User: The target is the FAD assembly factor SdhE from Pelagibacterium, possibly just one domain, and the design is a 72-residue minibinder.

Target sequence: MTDPQSIEMRRKRALYRAQHRGTQEMDILIGGFVADHLDTLDAEMLDRLEALMDHEETDLQAWLMGQSAIPDNTDRDLIDTIRNHKISQN

Starting design: PDYTEGLDWRNMSRKELVDALFDLFEEVVKEHGISDKTASDYLSRLIAGIKAVDTLKGIVDVFRSVVNALVN

Where do they meet?

Reply: Near the target's N-terminus, along a helix carrying Glu8, Met9, Lys12, Arg13, Tyr16 and Arg17, with Gln5 and His20 in the flanking loops. The binder lays its helices 1 and 2 against this stretch. All structures and binding outcomes here are computed, not measured. Each mutant is compared with the working design, the best one so far.

User: Should I expect R14I, D36H and S44A to leave binding intact, or alter it?

Reply: Alter it, for the worse, in the prediction. In helix 2, binder His36 gains a hydrogen bond to target Asp3, but Ala44 cannot keep serine's bond to target Lys12. Ile14 loses a faint touch on target Tyr16, and backbone bonds involving binder Asp19 and Ser40 disappear. The losses may outweigh the gain.

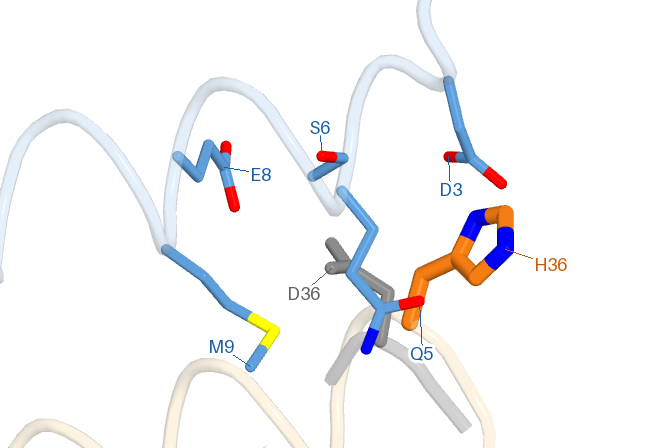
D36H near target Asp3 and Gln5, with the old side chain gray, the new one orange and target residues blue. Here and below, any dashes link polar atoms that lie close in one sampled model; the discussion ignores those that don't recur across predictions.

User: Is binding gained or reduced with F22G, D23L and I50H?

Reply: Greatly reduced, by prediction, with no reliable placement for the binder. Its Phe22 lies against target Arg13 and Tyr16, Asp23 forms a salt bridge with Arg13, and Ile50 also meets Tyr16. Removing the ring and the charge while making position 50 polar plausibly undermines the center of the interface.

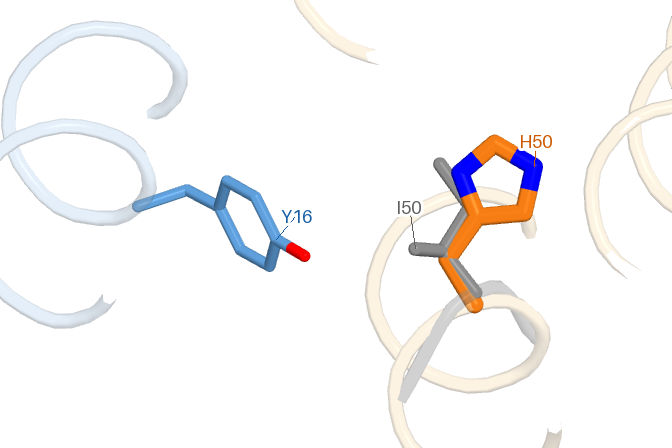
I50H beside target Tyr16, with the mutant laid onto the earlier pose.

User: Sort F22D, D23Y and D36E into one of three bins: stronger binder, weaker binder, or no change.

Reply: A much weaker predicted binder, without a trustworthy pose. Binder position 22 trades its ring for a charge and 23 loses the acid facing target Arg13. These seem likelier causes than lengthening the acid near target Gln5, though none is tested alone.

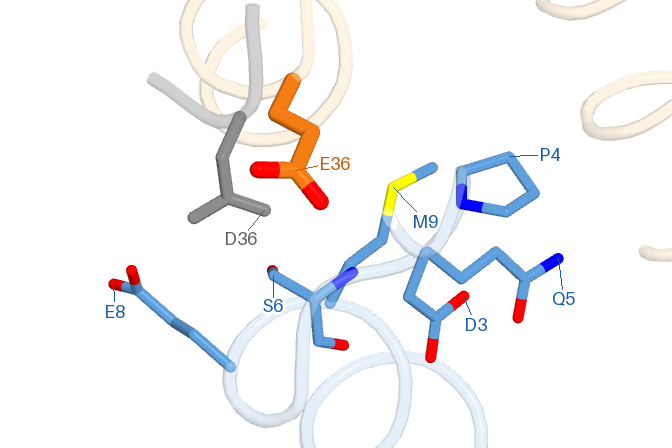
D36E near target Gln5, Glu8 and Met9.

User: Should I expect K30Q to make a difference?

Reply: No, predicted binding stays about the same. Binder Lys30, in helix 1, has no lasting contact, while Gln30 rests against target Pro4. Binder Asp19 also comes near the like-charged target Asp54. The starting design stays.

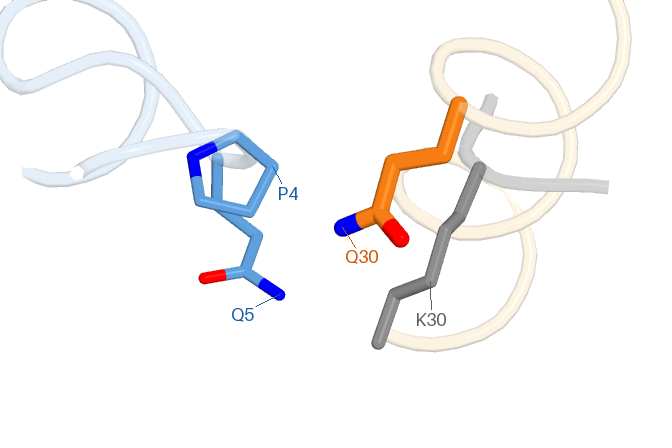
K30Q beside target Pro4 and Gln5.

User: Do D23E, D36E and I47Q gain binding or reduce it?

Reply: They sharply reduce predicted binding and leave the pose uncertain. Both binder acids keep their charge but lengthen, which might disturb the bridge from position 23 to target Arg13. Gln47 puts a polar group where isoleucine covers target Lys12 and Tyr16. Either could be responsible.

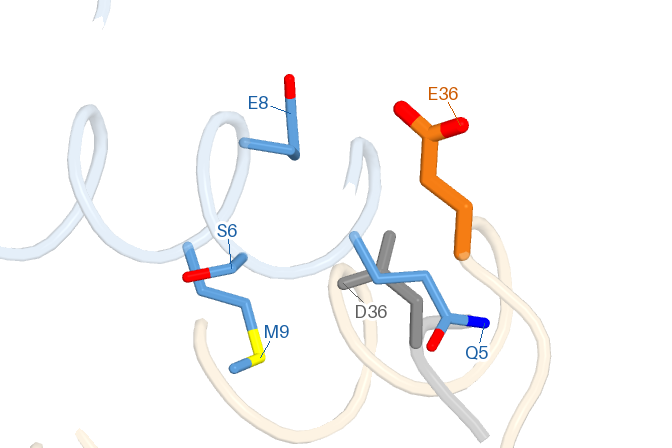
D36E with target Gln5, Ser6, Glu8 and Met9.

User: Which bin for R14E, D23L and K51R: stronger, weaker or no change?

Reply: Weaker, as modelled, and the pose is unreliable. Binder Arg14 only grazes target Tyr16, and Arg51 keeps the charge of the lysine beside target Tyr16 and His20. Leu23 cannot form the salt bridge with target Arg13, making it a reasonable suspect.

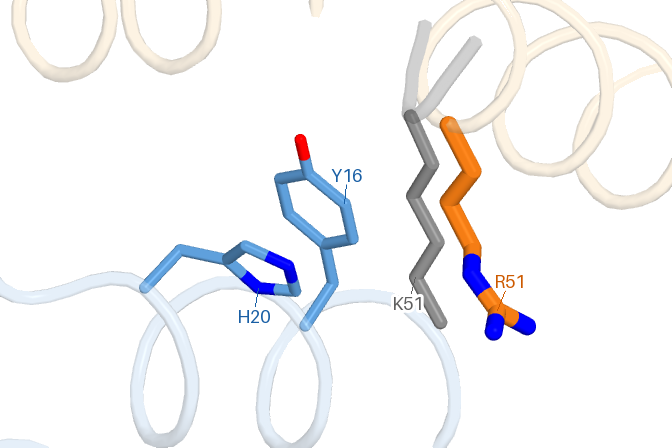
K51R beside target Tyr16 and His20.

User: Should I expect K15M, D19M and E26D to leave binding intact, or alter it?

Reply: Alter it, for the better, in the prediction. Binder Lys15 sits close to target Arg17 and Arg21, positive against positive. Met15 removes that repulsion and lies across target Tyr16, Arg17 and His20. Met19 gives up aspartate's salt bridge to Arg17 and backbone bond to Arg13, and rests along both target arginines instead. Their stems are hydrocarbon, so a flexible nonpolar partner can suit them.

Binder Glu26 only brushes target Arg13, whereas Asp26 meets target Gln5 and Met9. The pose shifts, and binder Asp36 leaves Gln5. Credit belongs to the changes as a group, and this mutant becomes the working design.

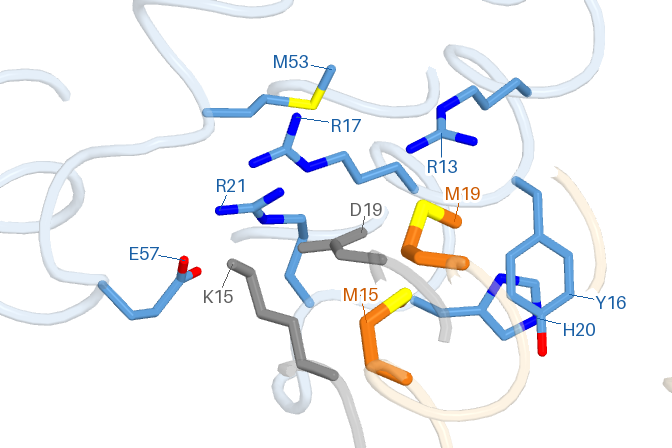
K15M and D19M near target Arg13, Tyr16, Arg17, His20 and Arg21.

User: Is binding gained or reduced with F22L, D23S and A39R?

Reply: Greatly reduced, by prediction, with no dependable pose. Binder Leu22 offers less surface than the ring to target Arg13 and Tyr16, and Ser23 cannot make a salt bridge. Arg39 brings bulk and charge where alanine just reaches target Met9. Any of these could contribute.

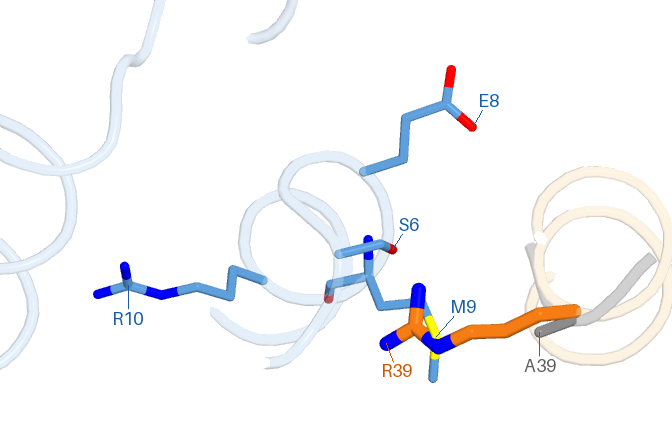
A39R near target Glu8, Met9 and Arg10, with the mutant laid onto the earlier pose.

User: Sort K30Q on this working design: stronger, weaker or no change.

Reply: Essentially no predicted change. Binder Lys30 now touches target Asp3, and Gln30 simply does the same. It is not kept.

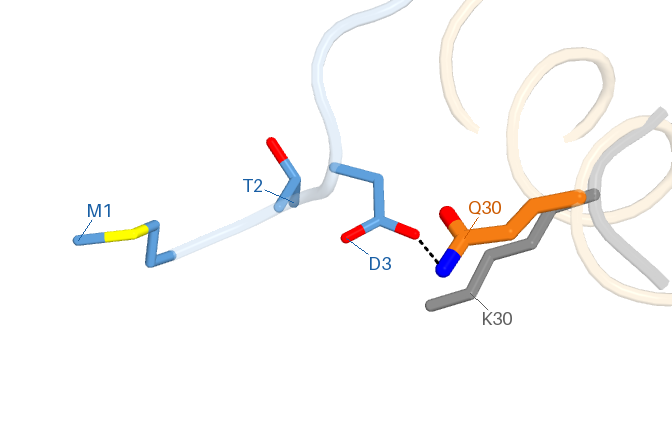
K30Q beside target Met1, Thr2 and Asp3.

User: Should I expect M15Q, D26H and S40H to affect binding?

Reply: Yes, the prediction is far worse, and the binder has no convincing placement. Its Gln15 is more polar than the methionine covering target Tyr16, Arg17 and His20. Histidines replace binder Asp26, against target Gln5 and Met9, and Ser40, which hydrogen-bonds to target Glu8 and Lys12. The rings may crowd those spots.

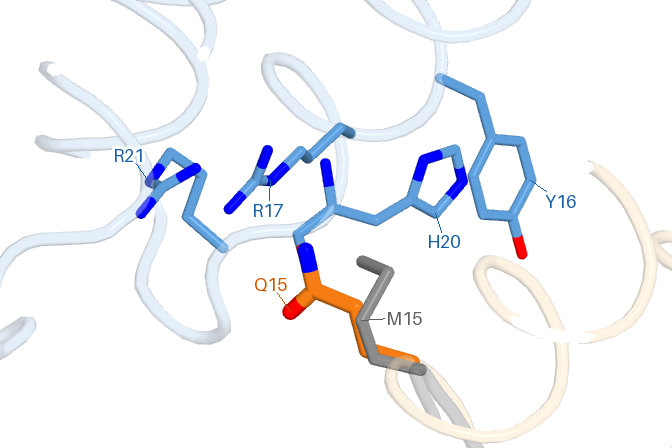
M15Q near target Tyr16, Arg17, His20 and Arg21.

User: Is binding gained or reduced with K51I?

Reply: Gained, in the prediction. In helix 2, binder Lys51 contacts only target Tyr16 at this point, while Ile51 reaches His20 too. A branched nonpolar side chain probably fits these rings better than a charged one. This change stands alone, so it earns the credit, and it joins the working design.

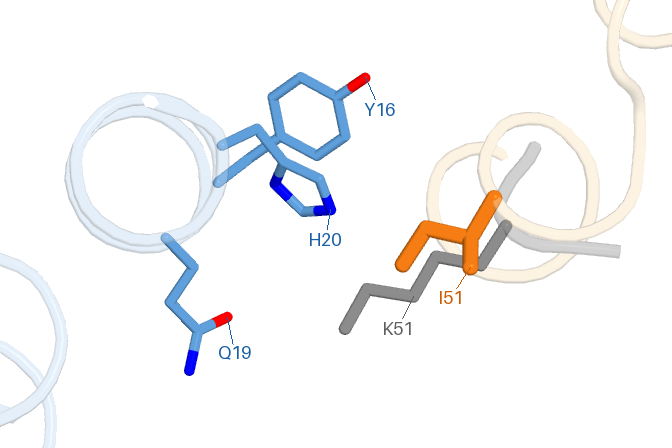
K51I near target Tyr16, Gln19 and His20.

User: Which bin does I51A go in?

Reply: Weaker predicted binder. Binder Ala51 loses touch with target Tyr16 and His20, and a contact gained between binder Asp26 and target Met9 does not compensate. Removing lysine's charge thus seems to be only part of the story, with nonpolar bulk also needed. Ile51 stays.

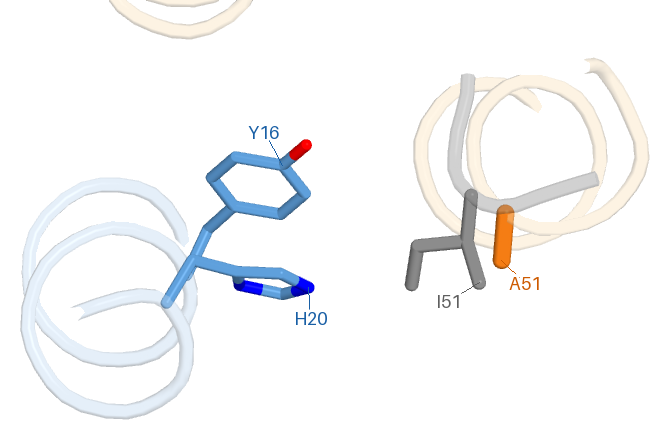
I51A beside target Tyr16 and His20.

User: Should I expect K30Q, A39M and G58D to leave binding intact, or alter it?

Reply: Alter it, for the better, as computed. Binder Gln30 rests on target Thr2 and hydrogen-bonds to the backbone of Asp3, where Lys30 has no lasting contact in the current pose. Met39 extends alanine's contact with target Met9 to Glu8. Position 58, in helix 3, stays clear of the target.

Elsewhere, binder Phe22 gains target Lys12 and binder Asp23 bonds to target Gln5, while binder Ser40 and Ser44 lose their bonds to Lys12. K30Q alone makes little difference in earlier designs, so Met39 or the combination may be responsible. All three enter the working design.

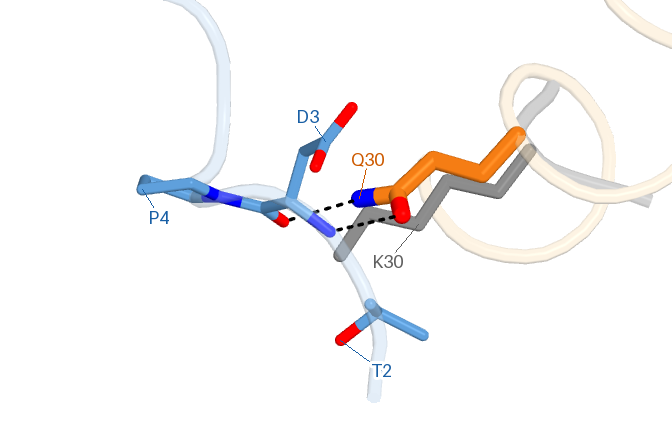
K30Q beside target Thr2, Asp3 and Pro4.

User: Do D36T, K57R and N68R gain binding or reduce it?

Reply: Neither; the prediction is about unchanged. Binder Thr36 skims target Glu8, which Asp36 does not, and binder Ser44 regains its bond to target Lys12. Positions 57 and 68 in helix 3 remain out of contact. None is kept.

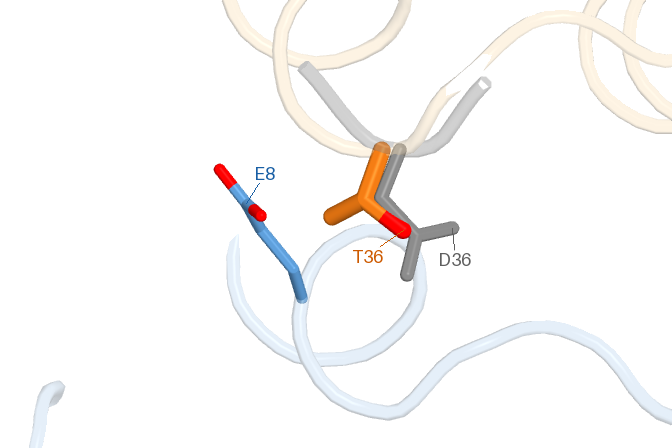
D36T beside target Glu8.

User: Sort M15Y, M19Y and M39H: stronger, weaker or no change.

Reply: Much weaker, by prediction, with no credible pose. Binder Met15 and Met19 cover the target from Arg13 to His20, and Met39 covers Glu8 and Met9. Rigid rings with polar groups may fit these surfaces less well than flexible methionine, though the three changes cannot be separated.

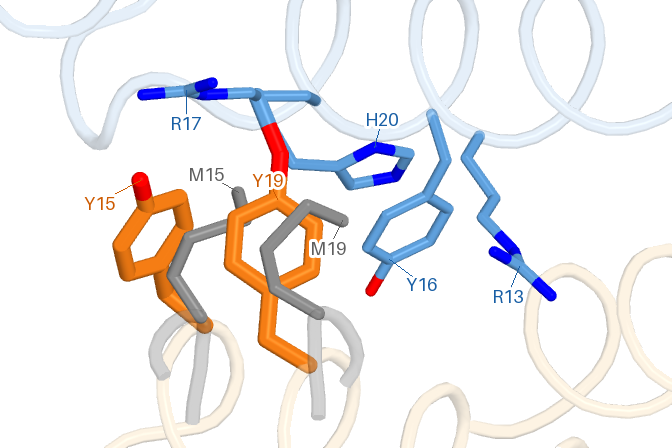
M15Y and M19Y near target Arg13, Tyr16, Arg17 and His20.

User: Should I expect M15K, M19D and S40D to alter binding?

Reply: Yes, predicted binding is far worse. Binder Lys15 loses methionine's contacts with target Tyr16, Arg17 and His20, and Asp19 has only a backbone bond to target Arg13. Asp40 swaps serine's bond to target Glu8 for a salt bridge with Lys12, while binder Phe22 loses Lys12. Restoring the starting residues at 15 and 19 accompanies a large loss, which supports the methionines, although Asp40 may share the blame.

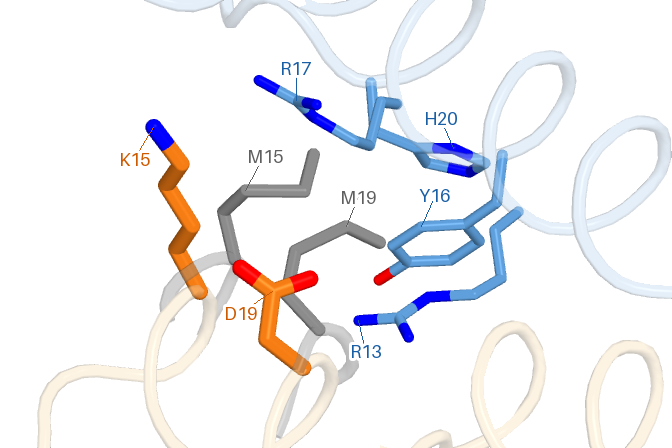
M15K and M19D near target Arg13, Tyr16, Arg17 and His20.

User: Is binding gained or reduced with V18F, F22M and D23G?

Reply: Reduced, in the prediction. Binder Phe18 adds target Arg13 to valine's contact with Tyr16, and binder Ile51, which has drifted from Tyr16, returns to it. But Met22 keeps only Arg13, losing target Lys12 and Tyr16, and Gly23 forfeits its links to target Gln5 and Arg13. Binder Gln30 loses its bond to target Asp3, and binder Met39 and Ser40 leave target Glu8. The new ring apparently cannot offset all that.

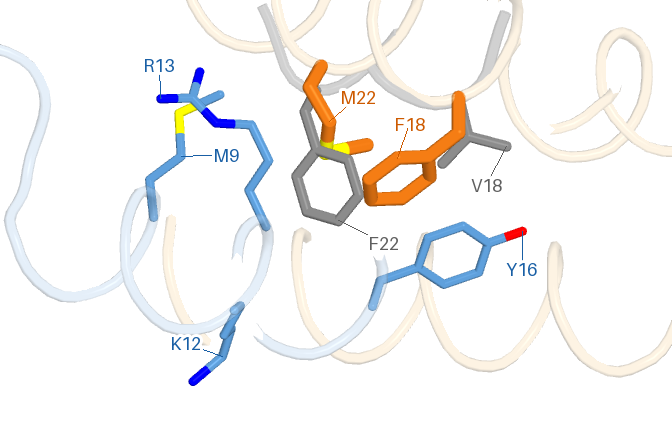
F22M and V18F near target Met9, Lys12, Arg13 and Tyr16.

User: Which design is best overall?

Reply: The working design carrying K15M, D19M, E26D, K30Q, A39M, K51I and G58D. It is predicted to bind far better than the start, with a confidently modelled interface.

Final design: PDYTEGLDWRNMSRMELVMALFDLFDEVVQEHGISDKTMSDYLSRLIAGIIAVDTLKDIVDVFRSVVNALVN

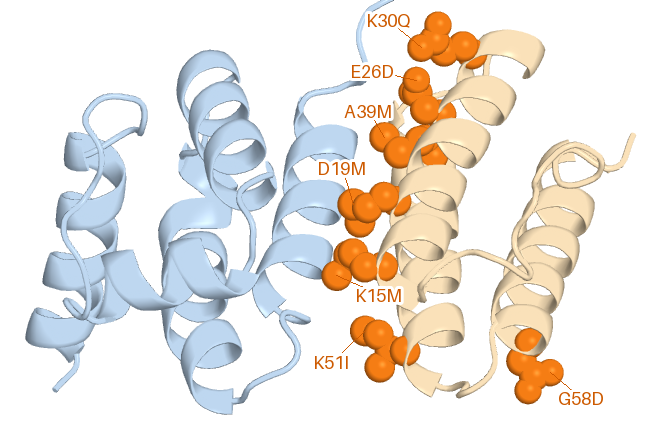
The final complex, with the target pale blue, the binder pale orange and side chains that differ from the start as orange spheres.

User: What does this target want from a binder?

Reply: The predictions favor nonpolar cover along the target's helix, even over its charged residues. That means flexible methionines at binder 15 and 19 over target Arg13, Tyr16, Arg17 and His20, and Phe22 against target Lys12, Arg13 and Tyr16. Binder Val18 and Ile50 flank target Tyr16, while Phe25, Met39, Leu43 and Ile47 cover the stretch around target Met9 and Lys12. At binder 51, isoleucine beats lysine and alanine in single changes, although its contact does not persist in the final model.

The favored polar residues are binder Asp23, paired with target Arg13 and Gln5, and Ser40, bonded to target Glu8, with Asp26 and Gln30 toward the target's N-terminus. Helix 3 shows no lasting contact.

The predictions argue against a positive charge at binder 15, rings in place of the methionines, and a small residue at 51. Every mutant replacing Phe22 or Asp23 also fares worse, so both look worth keeping, though neither is ever changed alone.